# Shaping a minibinder against a MepB domain protein

The starting design is a 64-residue minibinder with two helices joined by a long loop. Its target is a MepB domain containing protein from Actinomycetes. All structures and binding outcomes here are computed, and none has been measured in the laboratory.

Target: MPAKPGDPPAPVHDDLLAAKALLYGPLGLTCSQPVPEAESAEYGAHSFTLDGLAVRFRVAKTTPTKVGQFVTVWQRSEAGPIRPFDDGDPVDLFVVSSRDGAHFGQFVFPRDVLRERGIVSKGGVGGKRAFRVYPPWVTTASRQAERTQGWQVDWFLSVPEVGVLDVERARKLYHP

Starting design: SEEERIKKRLAREIRRALRLAAAFRGAKPNLNTNFSDFTVDELRRLLKIAIRRLEYAIEEYKKQ

Backbone model:
């Protein structure tokens, strides 16, 4: 079906726009023009490259009854049903943006880390369509959430509005 | 051009907001961004973002 004449392009999500200005630009990362993913627009979904690495970008949401934030991480299969991302998909990094007031940053998850954690499927087996992230400012309420936060924060980068950007850590995260 | 002049004004305002936010947090601002690759609309949105974050910095300073 052809695109409708006059449809405006979906704007880049504010959190991604901020990341381009405050994080990717200062780090000298070459960021391609982000392409919105219409079916996951509720989660700010975009595809782009950072220094040639394929990125799938999402914005996590706070939900009313649970600690942490929720994010979907699925795609539409050619057969029609949604599915988890797979380790064979052409994706290098899953970037999950997280914000709560003054707190702002990104989880930069390599595909292999999410596969090891059961979020990205292996050979079409397993995987998840959504998961929770626990940024470092969140106080977890269960042992399972504490363990999950424990490994997730290893992949978290604060986007400083002020202060010194941790360039060494950032470059390691975006060039695993 | 008129567009280029608007972009330079918006970039200066964004940097000013980031500098003020840094001052309230006792930190050095990170101003190493080239704004020439952003559209006027994007720069207006970045200014609103920078101002909102300045407001957060002020609120946090007041709690100390």
């Amino acid at each position: 079906m052809p695109a409708k004449p006059g449809d405006p392009p979906a704007p880049v999500h504010d959190d991604l726009l901020a990341a381009k200005a405050l994080l990717y630009g200062p780090l000298g990362l070459t960021c391609s023009q982000p392409v919105p993913e219409a079916e996951s627009a509720e989660y700010g979904a975009h595809s782009f490259t950072l220094d040639g690495l394929a990125v799938r970008f999402r914005v996590a949401k706070t939900t009313p009854t649970k600690v942490g934030q929720f994010v979907t991480v699925w795609q539409r299969s050619e057969a029609g049903p949604i599915r988890p991302f797979d380790d064979g998909d052409p994706v290098d990094l899953f970037v999950v943006s997280s914000r709560d007031g003054a707190h702002f940053g990104q989880f930069v998850f390599p595909r292999d880390v999410l596969r090891e954690r059961g979020i990205v499927s292996k050979g079409g087996v397993g995987g998840k369509r959504a998961f929770r992230v626990y940024p470092p400012w969140v106080t977890t309420a269960s042992r399972q959430a504490e363990r999950t936060q424990g490994w997730q924060v290893d992949w978290f980068l604060s986007v400083p509005e002020v202060g010194v950007l941790d360039v060494e850590r950032a470059r390691k995260l975006y060039h695993p | 051009s008129e567009e280029e002049r608007i972009k330079k004004r918006l970039a200066r305002e964004i940097r000013r907001a980031l500098r003020l936010a840094a001052a309230f947090r006792g930190a050095k601002p990170n101003l190493n961004t080239n704004f020439s690759d952003f559209t006027v609309d994007e720069l207006r949105r970045l200014l609103k973002i920078a101002i909102r974050r300045l407001e957060y910095a002020i609120e946090e300073y007041k709690k100390q």

The binder's first helix and early loop lie against target Glu161, Val162 and Gly163. The loop passes target Pro26, then joins the second helix in covering the target helix that carries Asp14, Leu17 and Ala21. Farther along, binder Tyr56 rests on target Gly101 and Ala102.

Each design is made from the best so far, called the current lead, and compared with it. Residues belong to the binder unless marked as the target's.

## The loop and second helix

Does swapping Asp37 to Glu raise, lower or preserve binding?

Prediction: It raises it. Neither side chain at this loop position touches the target steadily, and although Arg25 now packs against target Glu161, the contacts do not clearly explain the gain. Glu37 is carried forward in the new lead.

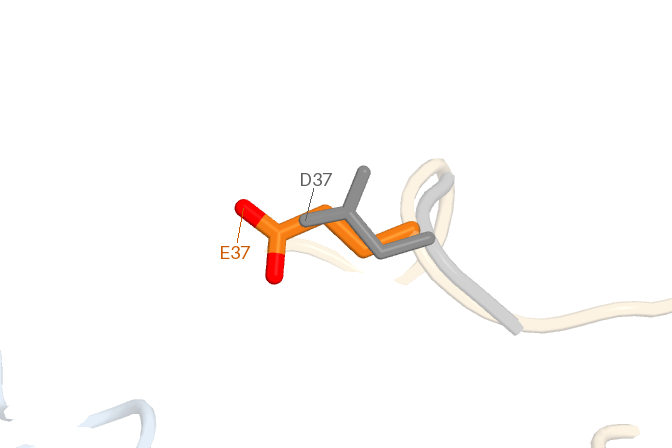
Asp37 to Glu, with the old side chain gray and the new one orange; target residues, blue in these close-ups, are too distant to appear here. Each close-up shows one of several predicted models, with close polar atoms joined by dashes; the text counts only contacts that most of the models share.

Does Arg45 to Ser give the target a stronger partner than the current lead?

Prediction: No, a far weaker one. From the second helix, Arg45 hydrogen-bonds to the backbone of target Val12, forms a salt bridge with target Asp14 and packs on target Leu17. Serine only grazes the latter two and is probably too short for this site.

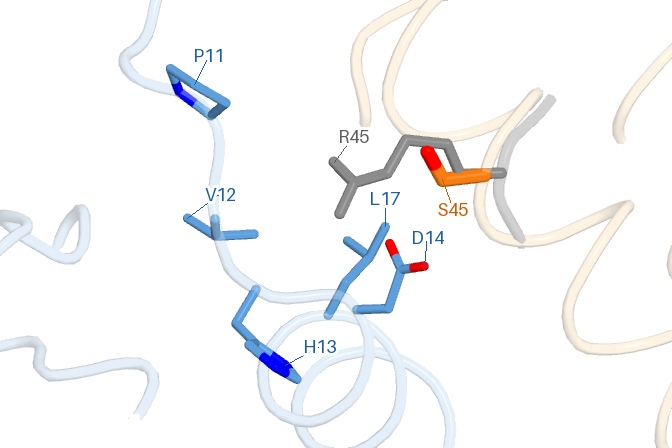
Arg45 to Ser beside target Val12, Asp14 and Leu17.

With Arg45 to Glu, does the binder become less sticky?

Prediction: Yes, much less sticky. No reliable bound arrangement emerges. Glutamate normally cannot donate hydrogen bonds as arginine does, and its negative charge would probably repel target Asp14.

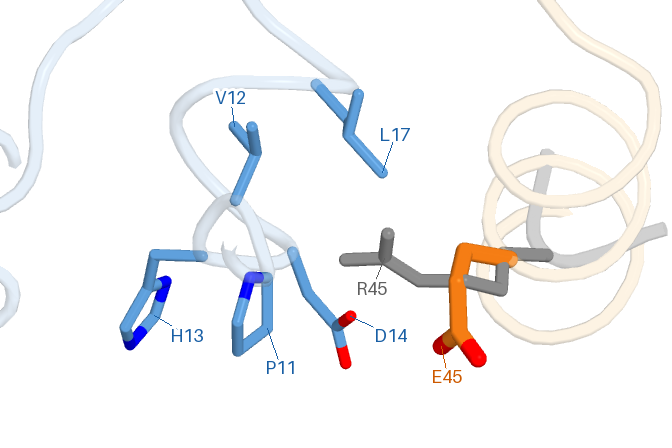
Arg45 to Glu beside target Val12, Asp14 and Leu17.

Would you expect Ala27 to Val with Arg53 to Pro to help the binder engage?

Prediction: No, the pair should hinder engagement. In the loop, Val27 packs on target Gly163, which alanine only brushes. Pro53 still touches target Glu161 but loses arginine's salt bridge to it and the hydrogen bond to the backbone of target Val159. Arg25 also stops packing on target Glu161. Proline may distort the second helix, though neither swap is tested alone.

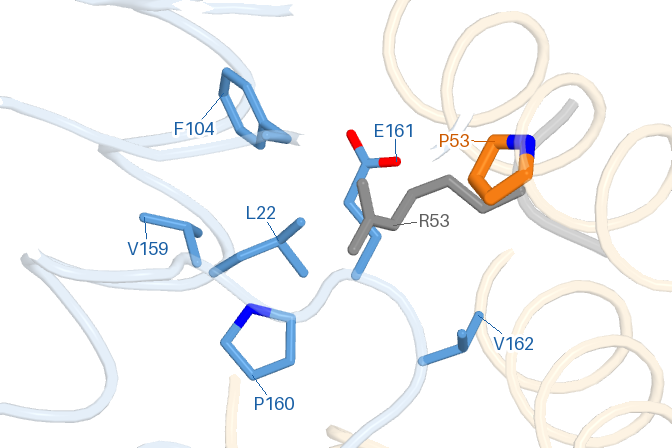
Arg53 to Pro near target Val159, Pro160 and Glu161.

After Leu46 to Val, does the binder attach better?

Prediction: No, it attaches less well. Both side chains pack on target Leu17 and Ala21, but the shorter, beta-branched valine may fill this hydrophobic patch less snugly. Elsewhere, Leu18 gains contact with target Leu22 while Ala22 loses target Val162.

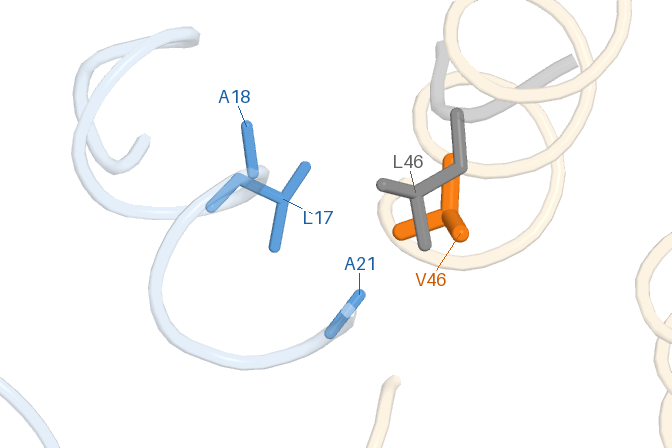
Leu46 to Val against target Leu17, Ala18 and Ala21.

## The first helix and loop

Does Arg25 to His with Phe38 to Ile raise, lower or preserve binding?

Prediction: It lowers it sharply. The pair leaves no dependable placement on the target. In the current lead, Arg25 lies against target Glu161 and Val162, and Phe38 spans target Leu17, Lys20 and Ala21. Losing either arginine's reach or the broad aromatic ring could be responsible.

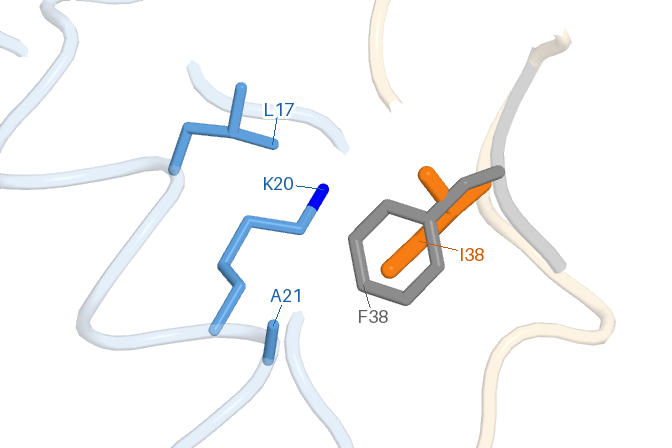
Phe38 to Ile near target Leu17, Lys20 and Ala21.

Does Ala21 to Ile with Asn30 to Ile give the target a stronger partner?

Prediction: Yes, a stronger partner. On the first helix, Ile21 reaches target Glu161 and Val162, where alanine has no steady contact. In the loop, Ile30 packs on target Pro26 and Pro160, while asparagine only skims the surface. Leu18 also gains packing on target Glu161 as Arg25 loses it. Added hydrophobic contact plausibly helps, though the credit cannot be divided. Both swaps join the current lead.

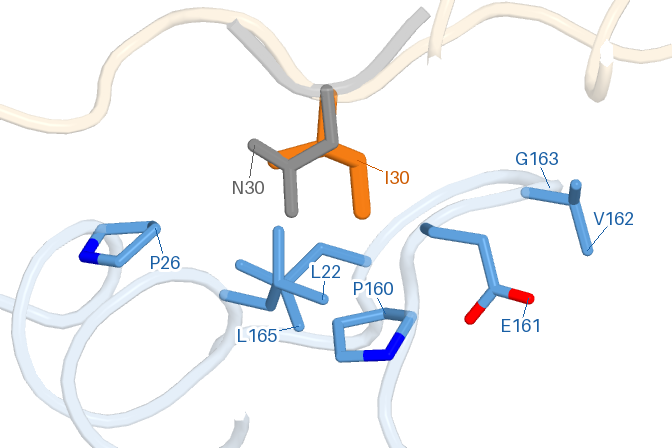
Asn30 to Ile among target Pro26, Pro160 and Val162.

## Side-chain packing across the interface

With Tyr56 to Asp, does the binder become less sticky?

Prediction: Yes, far less sticky. Tyrosine covers target Gly101 and Ala102, small residues that leave room for a flat ring. The short, charged aspartate holds no steady contact, so losing that cover is a likely cause. Leu18 also leaves target Glu161, and Ile30 leaves target Pro26.

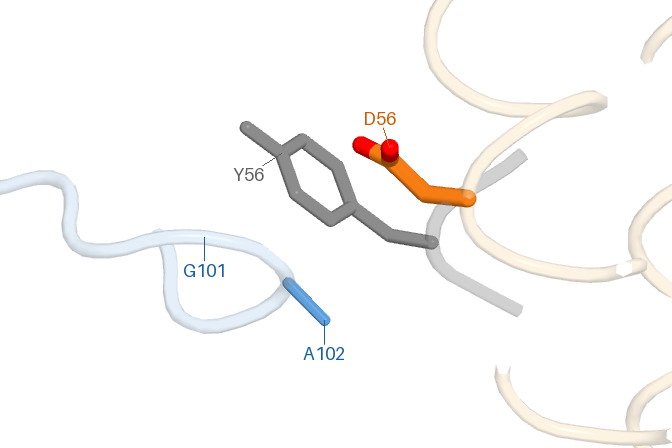
Tyr56 to Asp near target Gly101 and Ala102.

Would you expect Ile30 to Val with Leu46 to Ile to help engagement?

Prediction: No, the pair should hinder it. Position 30 still packs on target Pro26 and Pro160, and position 46 on target Leu17 and Ala21. Unchanged partners leave the loss unexplained, although a subtly poorer fit at either site is possible.

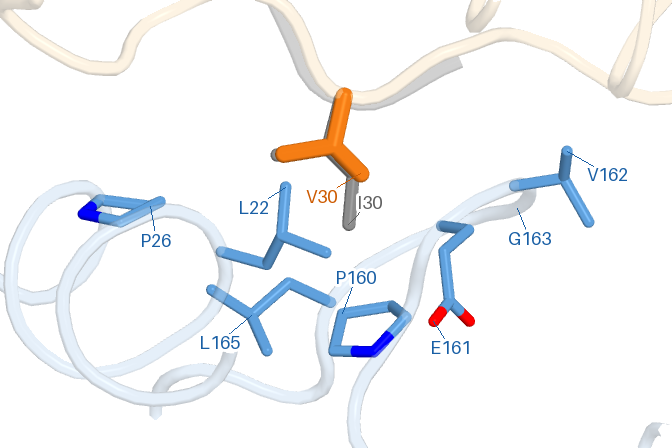
Ile30 to Val among target Pro26, Pro160 and Val162.

After Leu46 to Tyr, does the binder attach better?

Prediction: No, it attaches much less well. The binder finds no convincing position. Tyrosine is probably too bulky for leucine's place against target Leu17 and Ala21. Together with the valine result, this suggests a site that demands a particular size and shape.

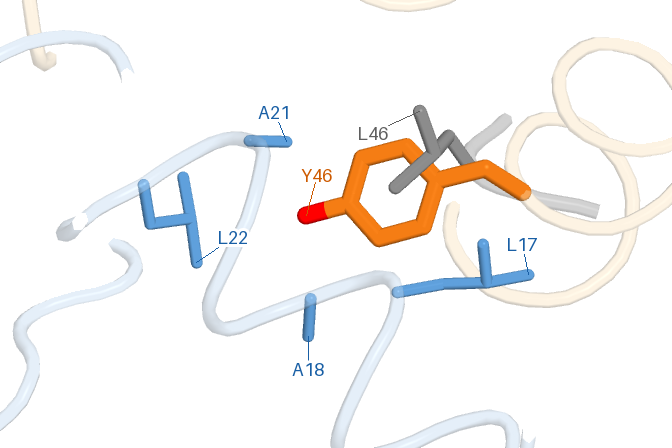
Leu46 to Tyr near target Leu17, Ala21 and Leu22.

Does Ala22 to Val raise, lower or preserve binding?

Prediction: It lowers it greatly. Alanine lightly touches target Val162, whereas valine has no steady contact, and Leu18 loses target Glu161. The branched side chain may shift the first helix, but these small contact changes hardly explain so large a drop.

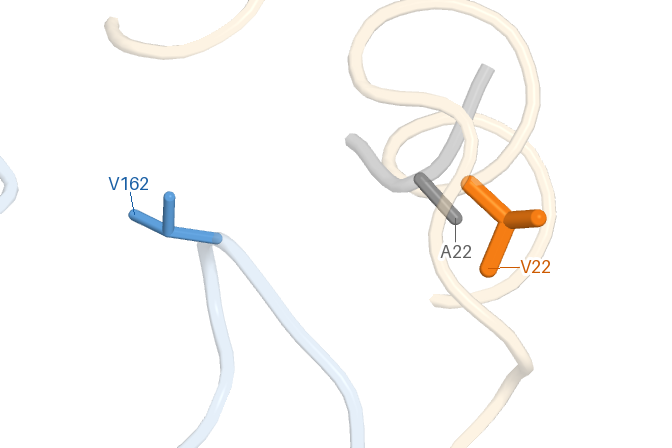
Ala22 to Val near target Val162.

Does Phe38 to Leu with Arg52 to Lys give the target a stronger partner?

Prediction: No, a much weaker one. Leu38 keeps target Leu17 but gives up target Lys20 and Ala21, while neither residue at 52 makes steady contact. Phe35 picks up target Ala21, but Leu18 loses target Glu161, and Ile30 and Asn32 lose target Pro26. The missing ring at 38 is a plausible cause, though the swaps are not separated.

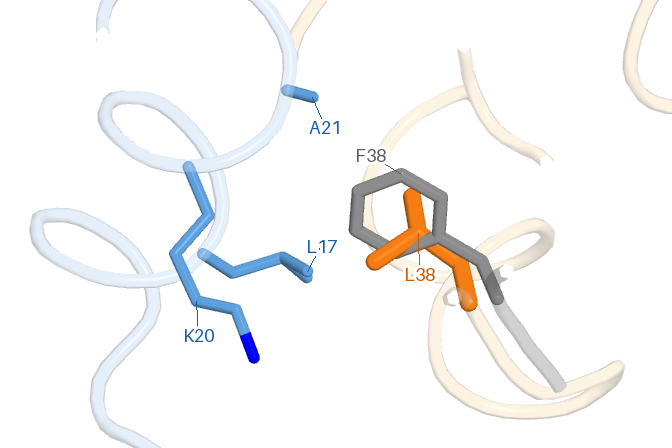
Phe38 to Leu against target Leu17, Lys20 and Ala21.

With Phe35 to Ala and Leu46 to Tyr, does the binder become less sticky?

Prediction: Yes, far less sticky. No trustworthy complex emerges. Tyr46 alone already disrupts the modelled fit at target Leu17 and Ala21. Trimming Phe35, a loop residue without steady target contact in the current lead, does not rescue it.

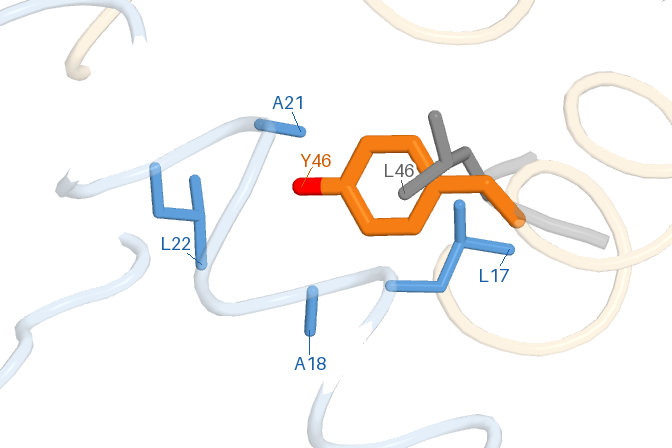
Leu46 to Tyr near target Leu17, Ala18 and Ala21.

## Around target Glu161 and the target's Asp14 helix

Would you expect Arg25 to Lys to help engagement?

Prediction: No, engagement seems unaffected. Lysine keeps the salt bridge with target Glu161 and also packs on target Val162. Either long, positive side chain appears to serve, and the current lead keeps arginine.

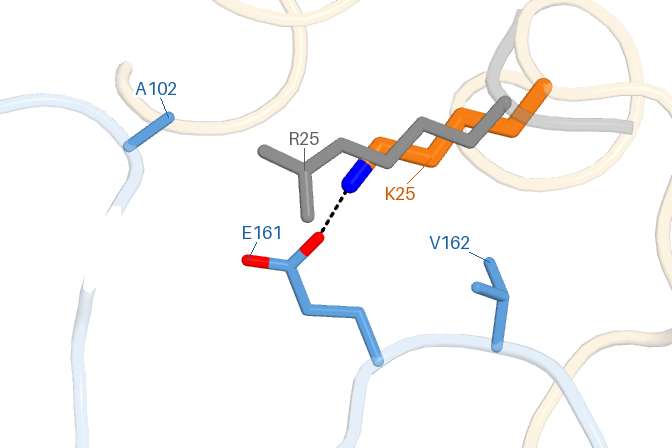
Arg25 to Lys beside target Glu161 and Val162.

After Leu18 to Pro, does the binder attach better?

Prediction: No, it attaches far less well. Leucine packs on target Leu22 and Glu161, while the proline design has no reliable placement. Proline lacks the backbone hydrogen that helical bonding needs, so it probably disturbs the first helix as well as removing that packing.

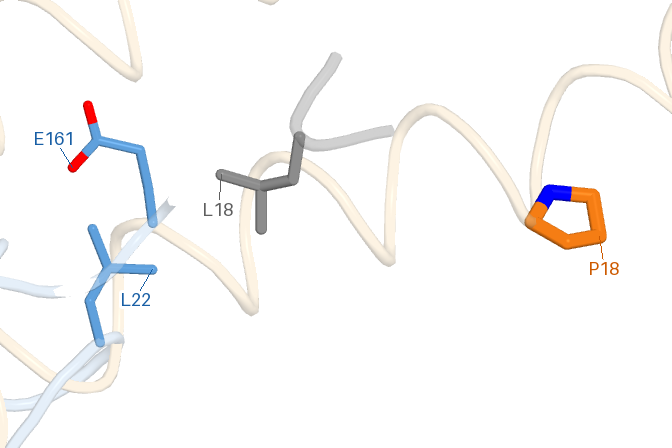
Leu18 to Pro, overlaid on the earlier design's pose, near target Leu22 and Glu161.

Does Thr33 to Ile raise, lower or preserve binding?

Prediction: It roughly preserves it. Isoleucine still packs on target Ala21 but cannot make threonine's hydrogen bond to that residue's backbone, and Ile30 loses target Pro26. The bond may be dispensable, or offset by extra hydrophobic surface. Thr33 stays.

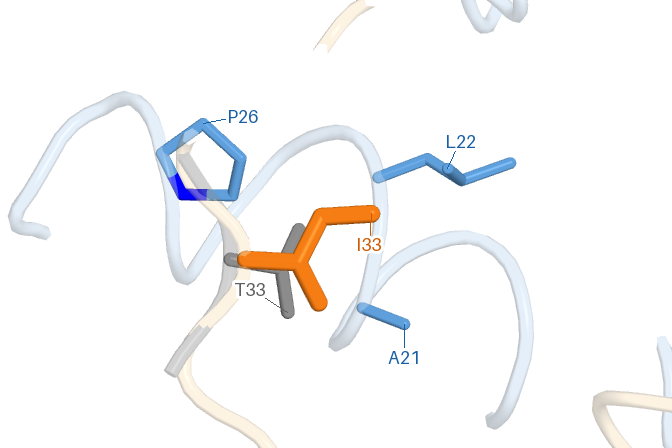
Thr33 to Ile near target Ala21, Leu22 and Pro26.

Does Arg45 to Leu give the target a stronger partner?

Prediction: No, a far weaker one. The binder's position becomes uncertain. Leucine might suit target Leu17, but it cannot replace arginine's polar bonds to target Val12 and Asp14, which suggests that packing alone is insufficient here.

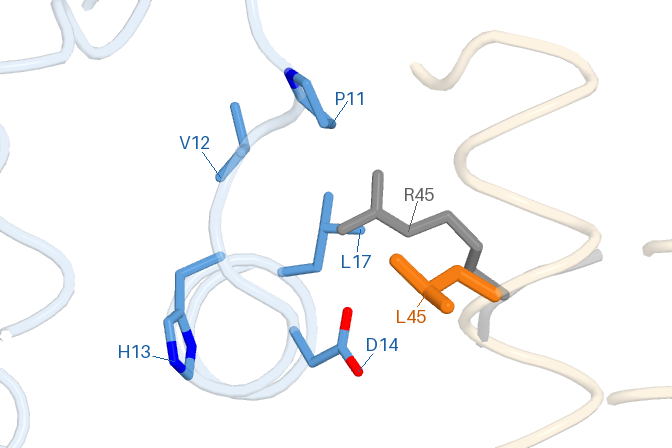
Arg45 to Leu near target Val12, Asp14 and Leu17.

With Glu42 to Ala, does the binder become less sticky?

Prediction: Yes, less sticky. Both residues pack on target Leu17 from the second helix, though alanine presumably covers less of it. Ile30 gains target Gly163 while Leu18 loses target Glu161, so the contacts give no single clear cause.

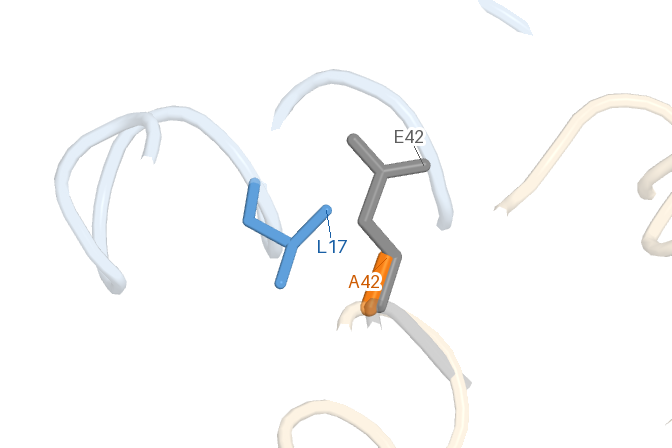
Glu42 to Ala against target Leu17.

Would you expect Arg45 to Gln to help engagement?

Prediction: Yes, it should help. Glutamine keeps the hydrogen bond to the backbone of target Val12 and the packing on target Leu17, and replaces the salt bridge to target Asp14 with a hydrogen bond. Arg52 now forms a salt bridge with that aspartate. The gain comes despite Leu18 losing target Glu161, and Ile30 and Asn32 losing target Pro26. Given the serine, glutamate and leucine results, position 45 seems to need reach and a hydrogen-bond donor rather than a positive charge. Gln45 is carried forward.

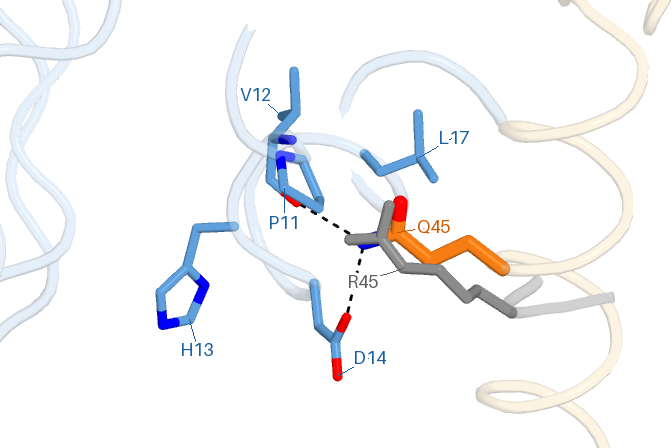
Arg45 to Gln beside target Val12, Asp14 and Leu17.

## The whole interface

The best design overall combines Ala21 to Ile, Asn30 to Ile, Asp37 to Glu and Arg45 to Gln. It is predicted to bind far better than the start, with a confidently modelled interface.

Final design: SEEERIKKRLAREIRRALRLIAAFRGAKPILNTNFSEFTVDELRQLLKIAIRRLEYAIEEYKKQ

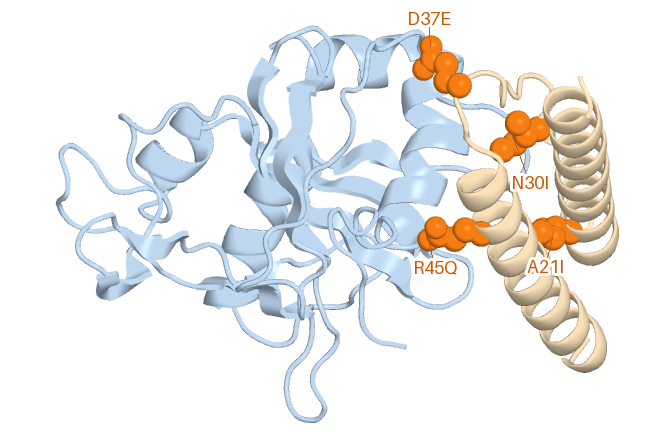
The final complex, with the target pale blue, the binder pale orange and the side chains that differ from the start as orange spheres.

Along the target helix, the predictions favor close packing over target Leu17 and Ala21, with leucine at 46, glutamate over alanine at 42 and, judging from paired swaps, phenylalanine at 38. At target Val12 and Asp14, they favor a long hydrogen-bond donor at 45, with glutamine ahead of arginine.

Around target Pro160 to Gly163, they favor arginine or lysine at 25, a small residue at 22, and isoleucines at 21 and 30 as a pair, although only Ile30 of that pair keeps steady contact in the final complex. They also support keeping Tyr56 over target Gly101 and Ala102 and, less certainly, Arg53 paired with target Glu161.

The predictions argue against proline in the helices, valine at 22, valine or tyrosine at 46, aspartate at 56, and a short, acidic or purely hydrophobic side chain at 45.